# Sixteen designs for a nanobody against the agiA carrier domain

The target is the carrier domain of the nonribosomal peptide synthetase agiA from *Aspergillus flavus*.

Target sequence: LPESPAERLLVATCANILGTTLHAVSMDSTFIALGGNSLLAMRLLAALRQEGMNCSLRDLLTPMTLGDVARAMSPSS

Starting nanobody, the first baseline: QVQLQESGGGLVQAGGSLRLSCAASGSISSTAIYTWYRQAPGKQREWVATMDYDGDTVYASSVEGRFTLSRDNAKNTVYLQMNSLKPEDTAVYYCNLGQRGRQYWGQGTQVTVSS

Co-folded model of the target and the binder:
């Protein structure tokens, strides 16, 4: 379960973009394993930036867990 | 193809309550995901809460314990019950529906919490 503000935002936004349940968006999953692709990754990044958070496109498209992605996210300047 | 209409905003004193509604019409998927966002003037849009199609919810920490999502599937309507309102909750609240990789937005409803 997501604990941090970054994890909560990531789970909610992924579920919204991917059209899946909050349960399915596990911090141990990768974005790709959840059905993500480069187009959906770009949409996710745009949504996160609107919330004041940066995320790397590369982090989303590699076998990096969503928990690790959340830890790597940083506030937008 | 999908339209969202928010309602229920208004002026309320701190400590008060409001219930926002988001009525969805058009081609609504059984896997639609509803999200509330809010935006105060001059600030970044802030995620508030999300409800998935199984009815599970997640809230921003700033509102957890005070705001509650619920839904009426027969009316394709999601509600945001906002209790113990604070001046910091003042914003335009937007409903968002995500389905099949697309997002749909309502026009927003103003919530103003006076001290």
């Amino acid at each position: 379960l997501p604990e941090s503000p970054a994890e909560r935002l990531l789970v909610a936004t992924c579920a919204n973009i991917l059209g899946t349940t909050l349960h399915a968006v596990s911090m141990d999953s990768t974005f790709i394993a959840l059905g993500g692709n480069s187009l959906l990754a770009m949409r996710l990044l745009a949504a996160l930036r609107q919330e004041g958070m940066n995320c790397s496109l590369r982090d989303l498209l590699t076998p990096m867990t969503l928990g690790d992605v959340a830890r790597a996210m940083s506030p937008s300047s | 193809q999908v339209q969202l209409q928010e309602s229920g905003g208004g002026l309320v004193q701190a400590g008060g309550s409001l219930r926002l509604s988001c009525a969805a019409s058009g081609s609504i998927s059984s896997t639609a995901i509803y999200t509330w966002y809010r935006q105060a003037p001059g600030k970044q849009r802030e995620w508030v809460a999300t409800m998935d199609y199984d009815g599970d919810t997640v809230y921003a920490s700033s509102v957890e314990g005070r705001f509650t999502l619920s839904r009426d599937n027969a009316k394709n309507t999601v509600y945001l019950q906002m209790n113990s309102l604070k001046p910091e909750d003042t914003a335009v609240y937007y409903c968002n529906l995500g389905q099949r990789g697309r997002q749909y937005w309502g026009q927003g409803t103003q919530v103003t919490v006076s001290s």

Every structure and outcome below is a prediction model's view of the interface, not a laboratory result. Residues are numbered sequentially along each chain.

## 1. V58→G

Q: V58 sits in the binder's CDR2, against target residues R8 and L22. What happens if its side chain is removed with V58→G?

A: Predicted binding is far weaker, so the baseline stays. V58 offers a small nonpolar surface to L22 and to the carbon chain of R8. Glycine has no side chain to replace it, which probably explains the loss. The model no longer settles on a confident arrangement of the two proteins.

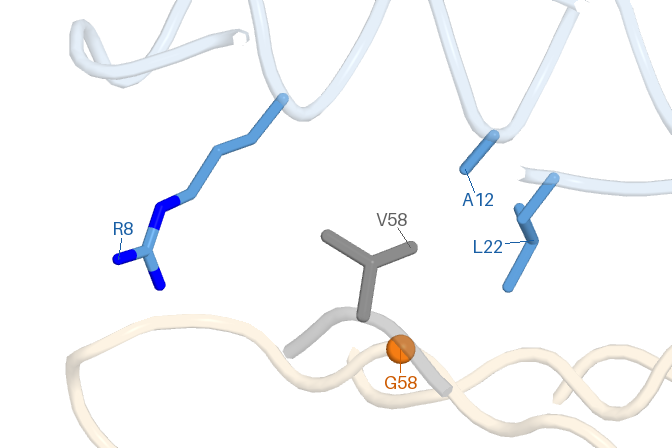
V58→G in close-up, with target residues R8, A12 and L22. Each close-up shows one of several predicted models, with close polar atoms joined by dashes; the text follows the consensus of the predictions, so the two can differ.

## 2. N96→Y

Q: N96, in CDR3, hydrogen-bonds to the target's N16. Can a large aromatic residue take its place, as in N96→Y?

A: This design underperforms the baseline by a wide margin in silico and is not carried forward. The model gives no reliable placement for Y96, so its new contacts are unknown. A likely reason is size: tyrosine is much bulkier than the asparagine that pairs with N16.

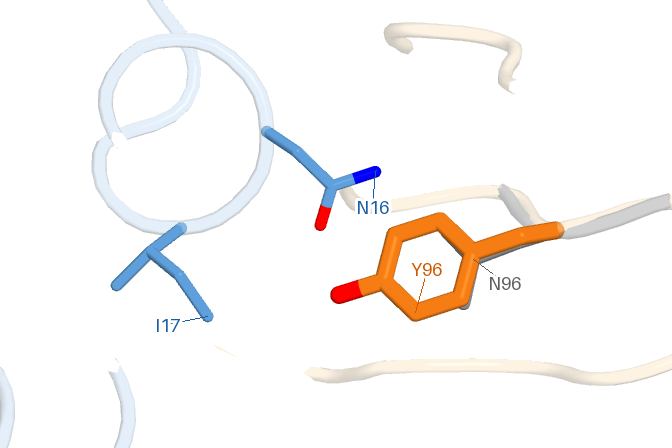
N96→Y laid onto the earlier design's pose, with target residues N16 and I17.

## 3. N96→L

Q: The same CDR3 position can be tested with a side chain closer in size to asparagine but nonpolar. How does N96→L fare?

A: The substitution is expected to reduce affinity, and the baseline is kept. Leucine cannot hydrogen-bond through its side chain, so the link from N96 to the target's N16 cannot be maintained. That loss is a plausible cause, though the predicted complex is too uncertain to show what L96 does instead.

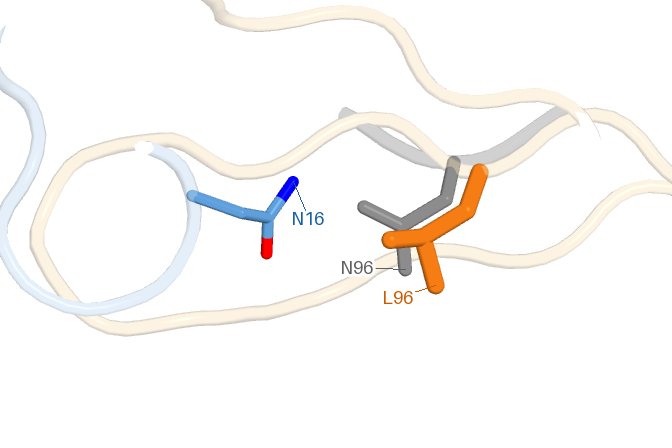
N96→L in close-up, with target residue N16.

## 4. T31→S and V58→Y

Q: This design pairs T31→S in CDR1, where T31 only grazes the target's G19, with V58→Y in CDR2, beside R8 and L22. Does the pair help?

A: No: predicted affinity drops sharply, and neither substitution is retained. T31→S is a small change at the edge of the interface, while V58→Y puts a large, partly polar ring where a compact nonpolar side chain was. The bulk of Y58 may be the greater problem, but the two were not tested separately, and the model finds no dependable pose.

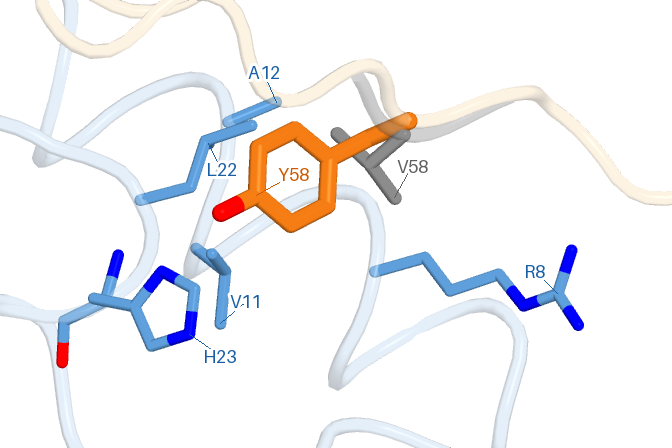
V58→Y laid onto the earlier design's pose, with target residues R8, V11, A12, L22 and H23.

## 5. I33→F and D56→N

Q: I33 in CDR1 lies against the target's A15, N16 and G19, and D56 in CDR2 makes slight contact with L22 and H23. What do I33→F and D56→N do together?

A: The double substitution is predicted to bind far more weakly, leaving the baseline unchanged. Phenylalanine is larger than isoleucine and may not fit the space beside A15 and N16. D56→N also removes a negative charge, so the blame cannot be assigned. No confident contacts are predicted for either new residue.

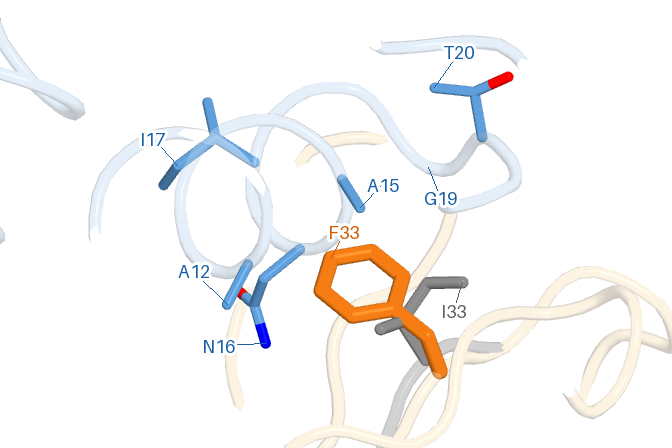
I33→F laid onto the earlier design's pose, with target residues A12, A15, N16, I17, G19 and T20.

## 6. V58→P and L97→Y

Q: V58→P changes the CDR2 residue beside R8 and L22, while L97→Y changes a CDR3 residue that lightly touches the target's N16. Is this a workable combination?

A: In silico it falls far short of the baseline, which remains in place. Proline is nonpolar like valine, but its rigid ring restricts the backbone, and this may disturb CDR2. L97→Y adds bulk in CDR3 and could contribute too. With the binding arrangement unresolved, the two effects cannot be separated.

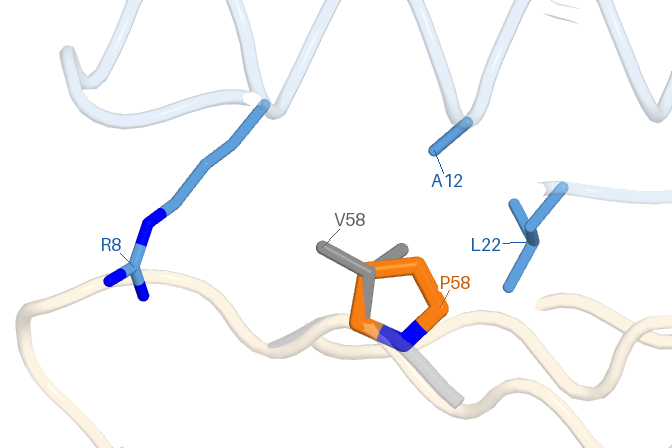
V58→P laid onto the earlier design's pose, with target residues R8, A12 and L22.

## 7. Y53→E and T57→I

Q: Y53 in CDR2 rests on the target's T20 and T21, and T57, also in CDR2, is at the margin near L22. What follows from Y53→E with T57→I?

A: Predicted binding is weaker, and the baseline holds. E53 still meets T21 but loses T20, and neighboring D54 loses its contact with T21. I57 touches L22 as slightly as T57 did. Replacing an aromatic ring with a charged, smaller side chain is a reasonable explanation, although the paired design does not isolate it.

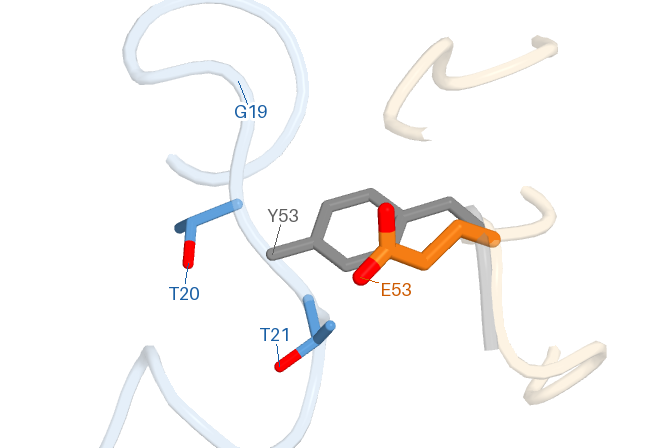
Y53→E in close-up, with target residues G19, T20 and T21.

## 8. I33→V and D54→E

Q: I33→V trims the CDR1 residue near A15, N16 and G19. D54→E lengthens an acidic CDR2 residue that touches T21. How does this design compare?

A: It outperforms the baseline in silico, so both substitutions are carried forward. V33 keeps A15 and N16, gives up G19, and gains a hydrogen bond from its own backbone to N16. E54 still packs against T21, with the same charge on a longer side chain. Either change, or both, could account for the gain.

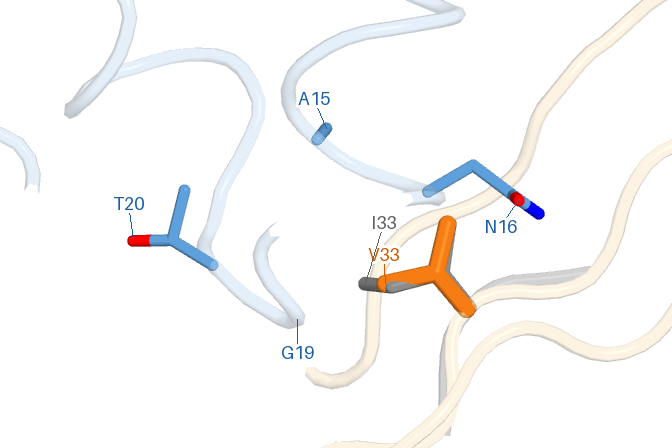
I33→V in close-up, with target residues A15, N16, G19 and T20.

## 9. V33→I

Q: With E54 in place, does it matter whether CDR1 position 33 carries valine or isoleucine? V33→I tests the reversal.

A: Predicted affinity is about the same, and the baseline keeps V33. I33 retains A15 and N16 but loses the backbone hydrogen bond to N16. Elsewhere, the binder's R45 gains a salt bridge with the target's E51. The similar size and nonpolar character of the two side chains fit the flat result, which also hints that D54→E mattered more in the previous design.

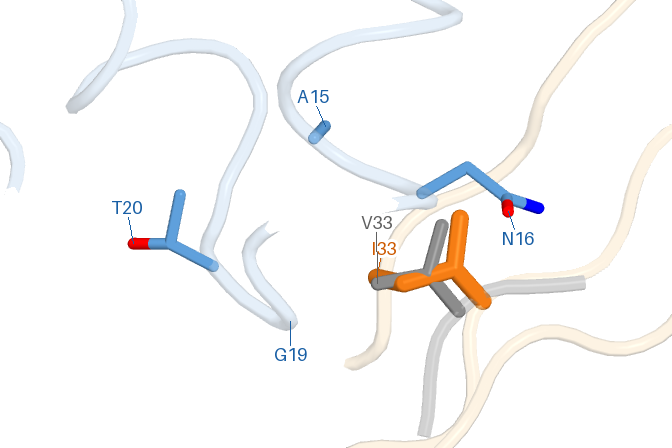
V33→I in close-up, with target residues A15, N16, G19 and T20.

## 10. V58→L

Q: In the current baseline, V58 in CDR2 contacts R8, A12 and L22. What does a slightly longer nonpolar side chain do in V58→L?

A: The substitution is expected to enhance affinity, and L58 joins the baseline. It keeps R8 and L22, exchanges A12 for V11, and adds P2. Leucine's extra length probably lets it cover more of this largely nonpolar patch. R45 also gains its salt bridge with E51 here.

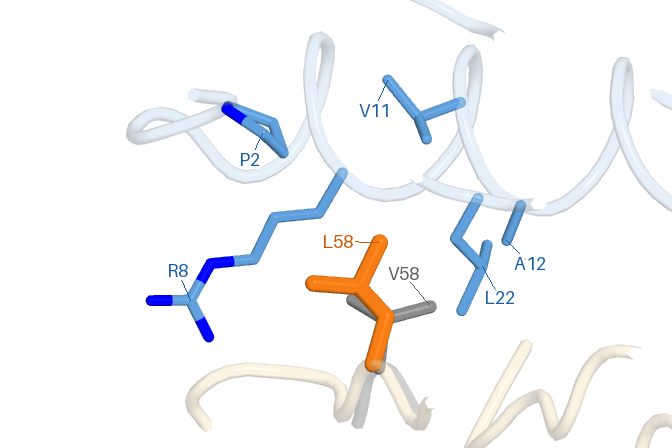
V58→L in close-up, with target residues P2, R8, V11, A12 and L22.

## 11. V33→N

Q: V33 in CDR1 packs against A15, N16 and G19. Could a polar side chain work there, as in V33→N?

A: It makes no clear difference to predicted binding, so V33 stays. N33 hydrogen-bonds to the backbone of A15 and T20, but T35 loses its hydrogen bond to N16 and T50 loses A12. New polar contacts may simply offset what is lost.

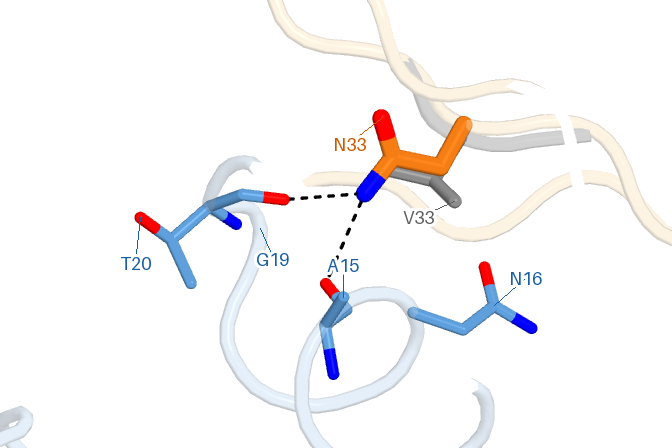
V33→N in close-up, with target residues A15, N16, G19 and T20.

## 12. G101→L and Q103→D

Q: Two CDR3 residues change here. G101 makes a backbone hydrogen bond to R43, while Q103 hydrogen-bonds to N16 and packs on I17. What do G101→L and Q103→D do?

A: Predicted binding is much weaker, and both substitutions are dropped. L101 adds bulk where glycine had none, and D103 is shorter than glutamine and charged. Either could upset the contacts with R43, N16 and I17, but the design does not say which, and its pose is not reliable.

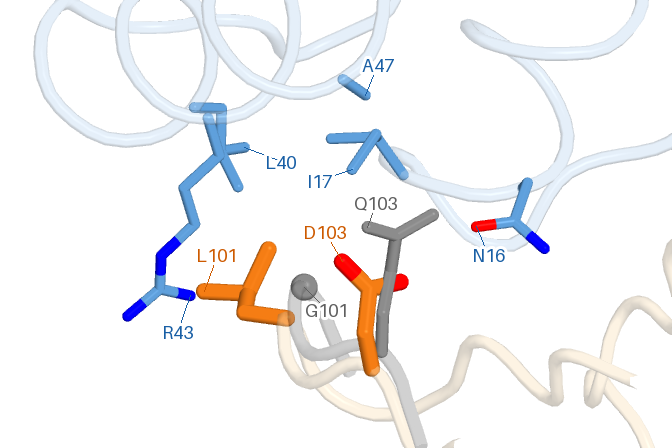
G101→L and Q103→D laid onto the earlier design's pose, with target residues N16, I17, L40, R43 and A47.

## 13. Y53→F

Q: Y53→F removes only the hydroxyl group from the CDR2 ring that lies on T20 and T21. Is that group needed?

A: Apparently not: the design is predicted to perform on a par with the baseline, which keeps Y53. F53 still packs on both T20 and T21, suggesting that the aromatic ring does most of the work.

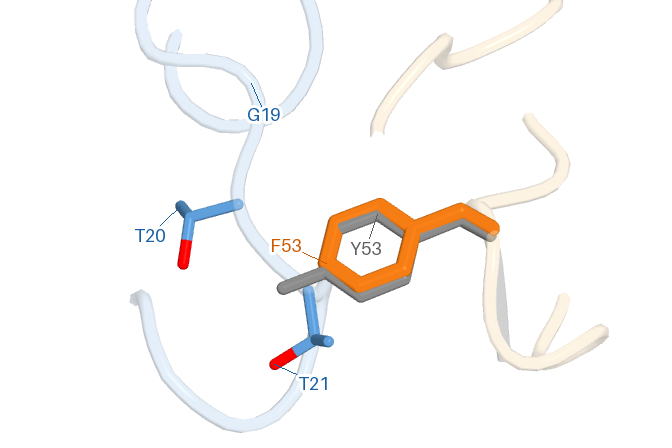
Y53→F in close-up, with target residues G19, T20 and T21.

## 14. G98→S

Q: G98 in CDR3 only brushes the target's N16. What does a small polar side chain add in G98→S?

A: Predicted binding is stronger, and S98 enters the baseline. Its side chain hydrogen-bonds to the backbone of N16 and packs against that residue. V33 loses its contacts with A15 and N16, yet the overall prediction still improves. Serine's small size and hydroxyl group plausibly suit this spot.

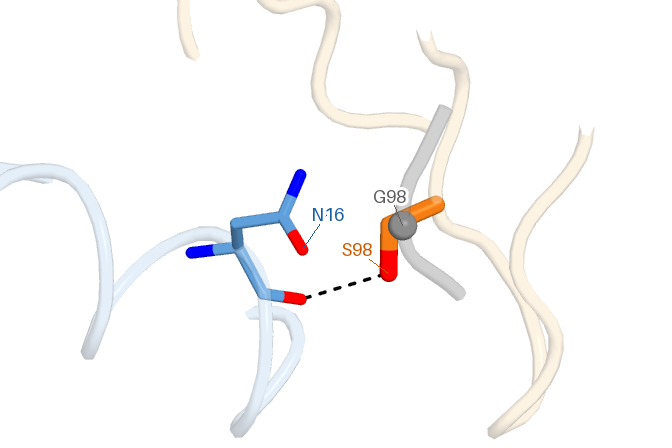
G98→S in close-up, with target residue N16.

## 15. L58→V

Q: Does the longer CDR2 side chain still matter once S98 is present? L58→V restores the original residue.

A: It does, by this prediction: the design underperforms, and L58 remains. V58 regains A12 but loses P2 and V11, while keeping R8 and L22. W47 and T50 pick up contacts with E51 and A12, respectively, without making up the difference. The shorter side chain's smaller nonpolar reach is the likely reason.

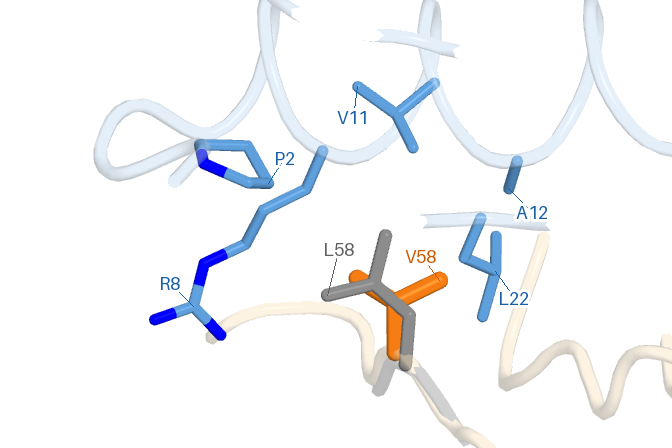
L58→V in close-up, with target residues P2, R8, V11, A12 and L22.

## 16. T50→K and S98→T

Q: T50 in CDR2 lightly touches A12 and L22, and S98 in CDR3 hydrogen-bonds to the backbone of N16. What do T50→K and S98→T do together?

A: The pair is expected to reduce affinity greatly, so the baseline is unchanged. Lysine brings length and positive charge toward nonpolar A12 and L22, a probable mismatch. Threonine keeps a hydroxyl but adds bulk beside N16. Their effects are not separated, and the model offers no confident pose.

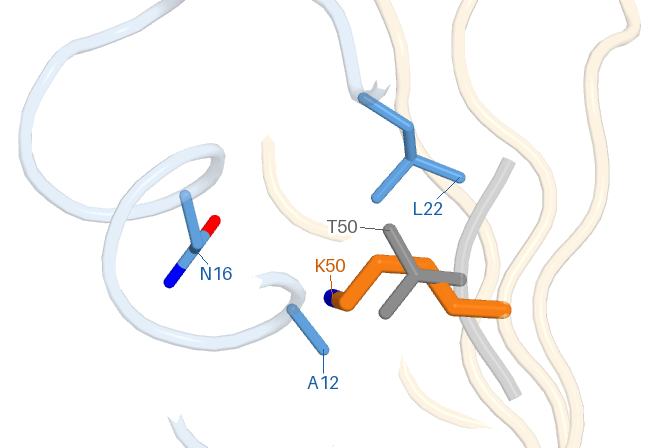
T50→K in close-up, with target residues A12, N16 and L22.

## The final design

The last baseline is the best design overall, combining I33→V, D54→E, V58→L and G98→S. Its predicted binding is far stronger than that of the starting nanobody.

Final nanobody: QVQLQESGGGLVQAGGSLRLSCAASGSISSTAVYTWYRQAPGKQREWVATMDYEGDTLYASSVEGRFTLSRDNAKNTVYLQMNSLKPEDTAVYYCNLSQRGRQYWGQGTQVTVSS

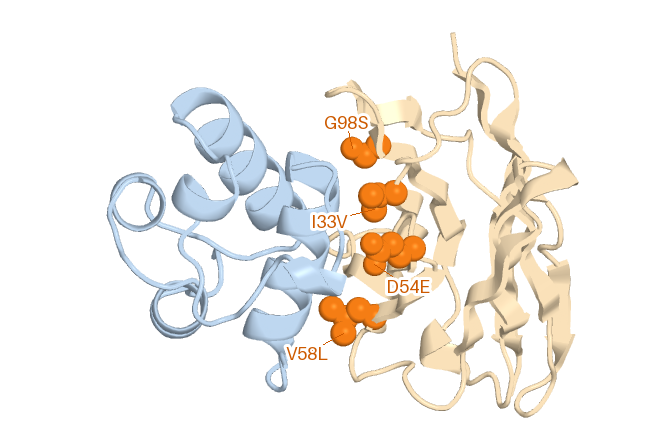
The whole final complex, with the target in pale blue, the binder in pale orange and the side chains that differ from the start as orange spheres.

## What this target wants from a binder

The predictions favor a nonpolar CDR2 side chain at position 58, long enough to reach P2 and V11 as well as R8 and L22. Leucine beats valine in both direct comparisons. Glycine is strongly disfavored, and tyrosine and proline also fare badly, though each came with a second substitution.

Around the target's N16, small or medium polar CDR3 side chains look best. N96 should stay, since both tyrosine and leucine weaken the prediction. S98 improves on glycine, while threonine there remains unresolved because it was tried only alongside T50→K. G101 and Q103 are safest left alone, although their substitutions were tested only as a pair.

At position 53, an aromatic ring suits T20 and T21, with or without its hydroxyl. Glutamate looks unfavorable there, with the caveat that T57 changed too. Next to it, E54 is a reasonable choice against T21, but its benefit was never isolated from I33→V.

Position 33 is tolerant: valine, isoleucine and asparagine score alike, whereas phenylalanine appeared only in a failing pair. Framework residues complete the predicted interface through charge, with E64 pairing with R8 and R45 with E51. Overall, the predictions advise against bulk near N16, lost nonpolar cover near L22, and new positive charge beside A12, the last resting on a single paired design.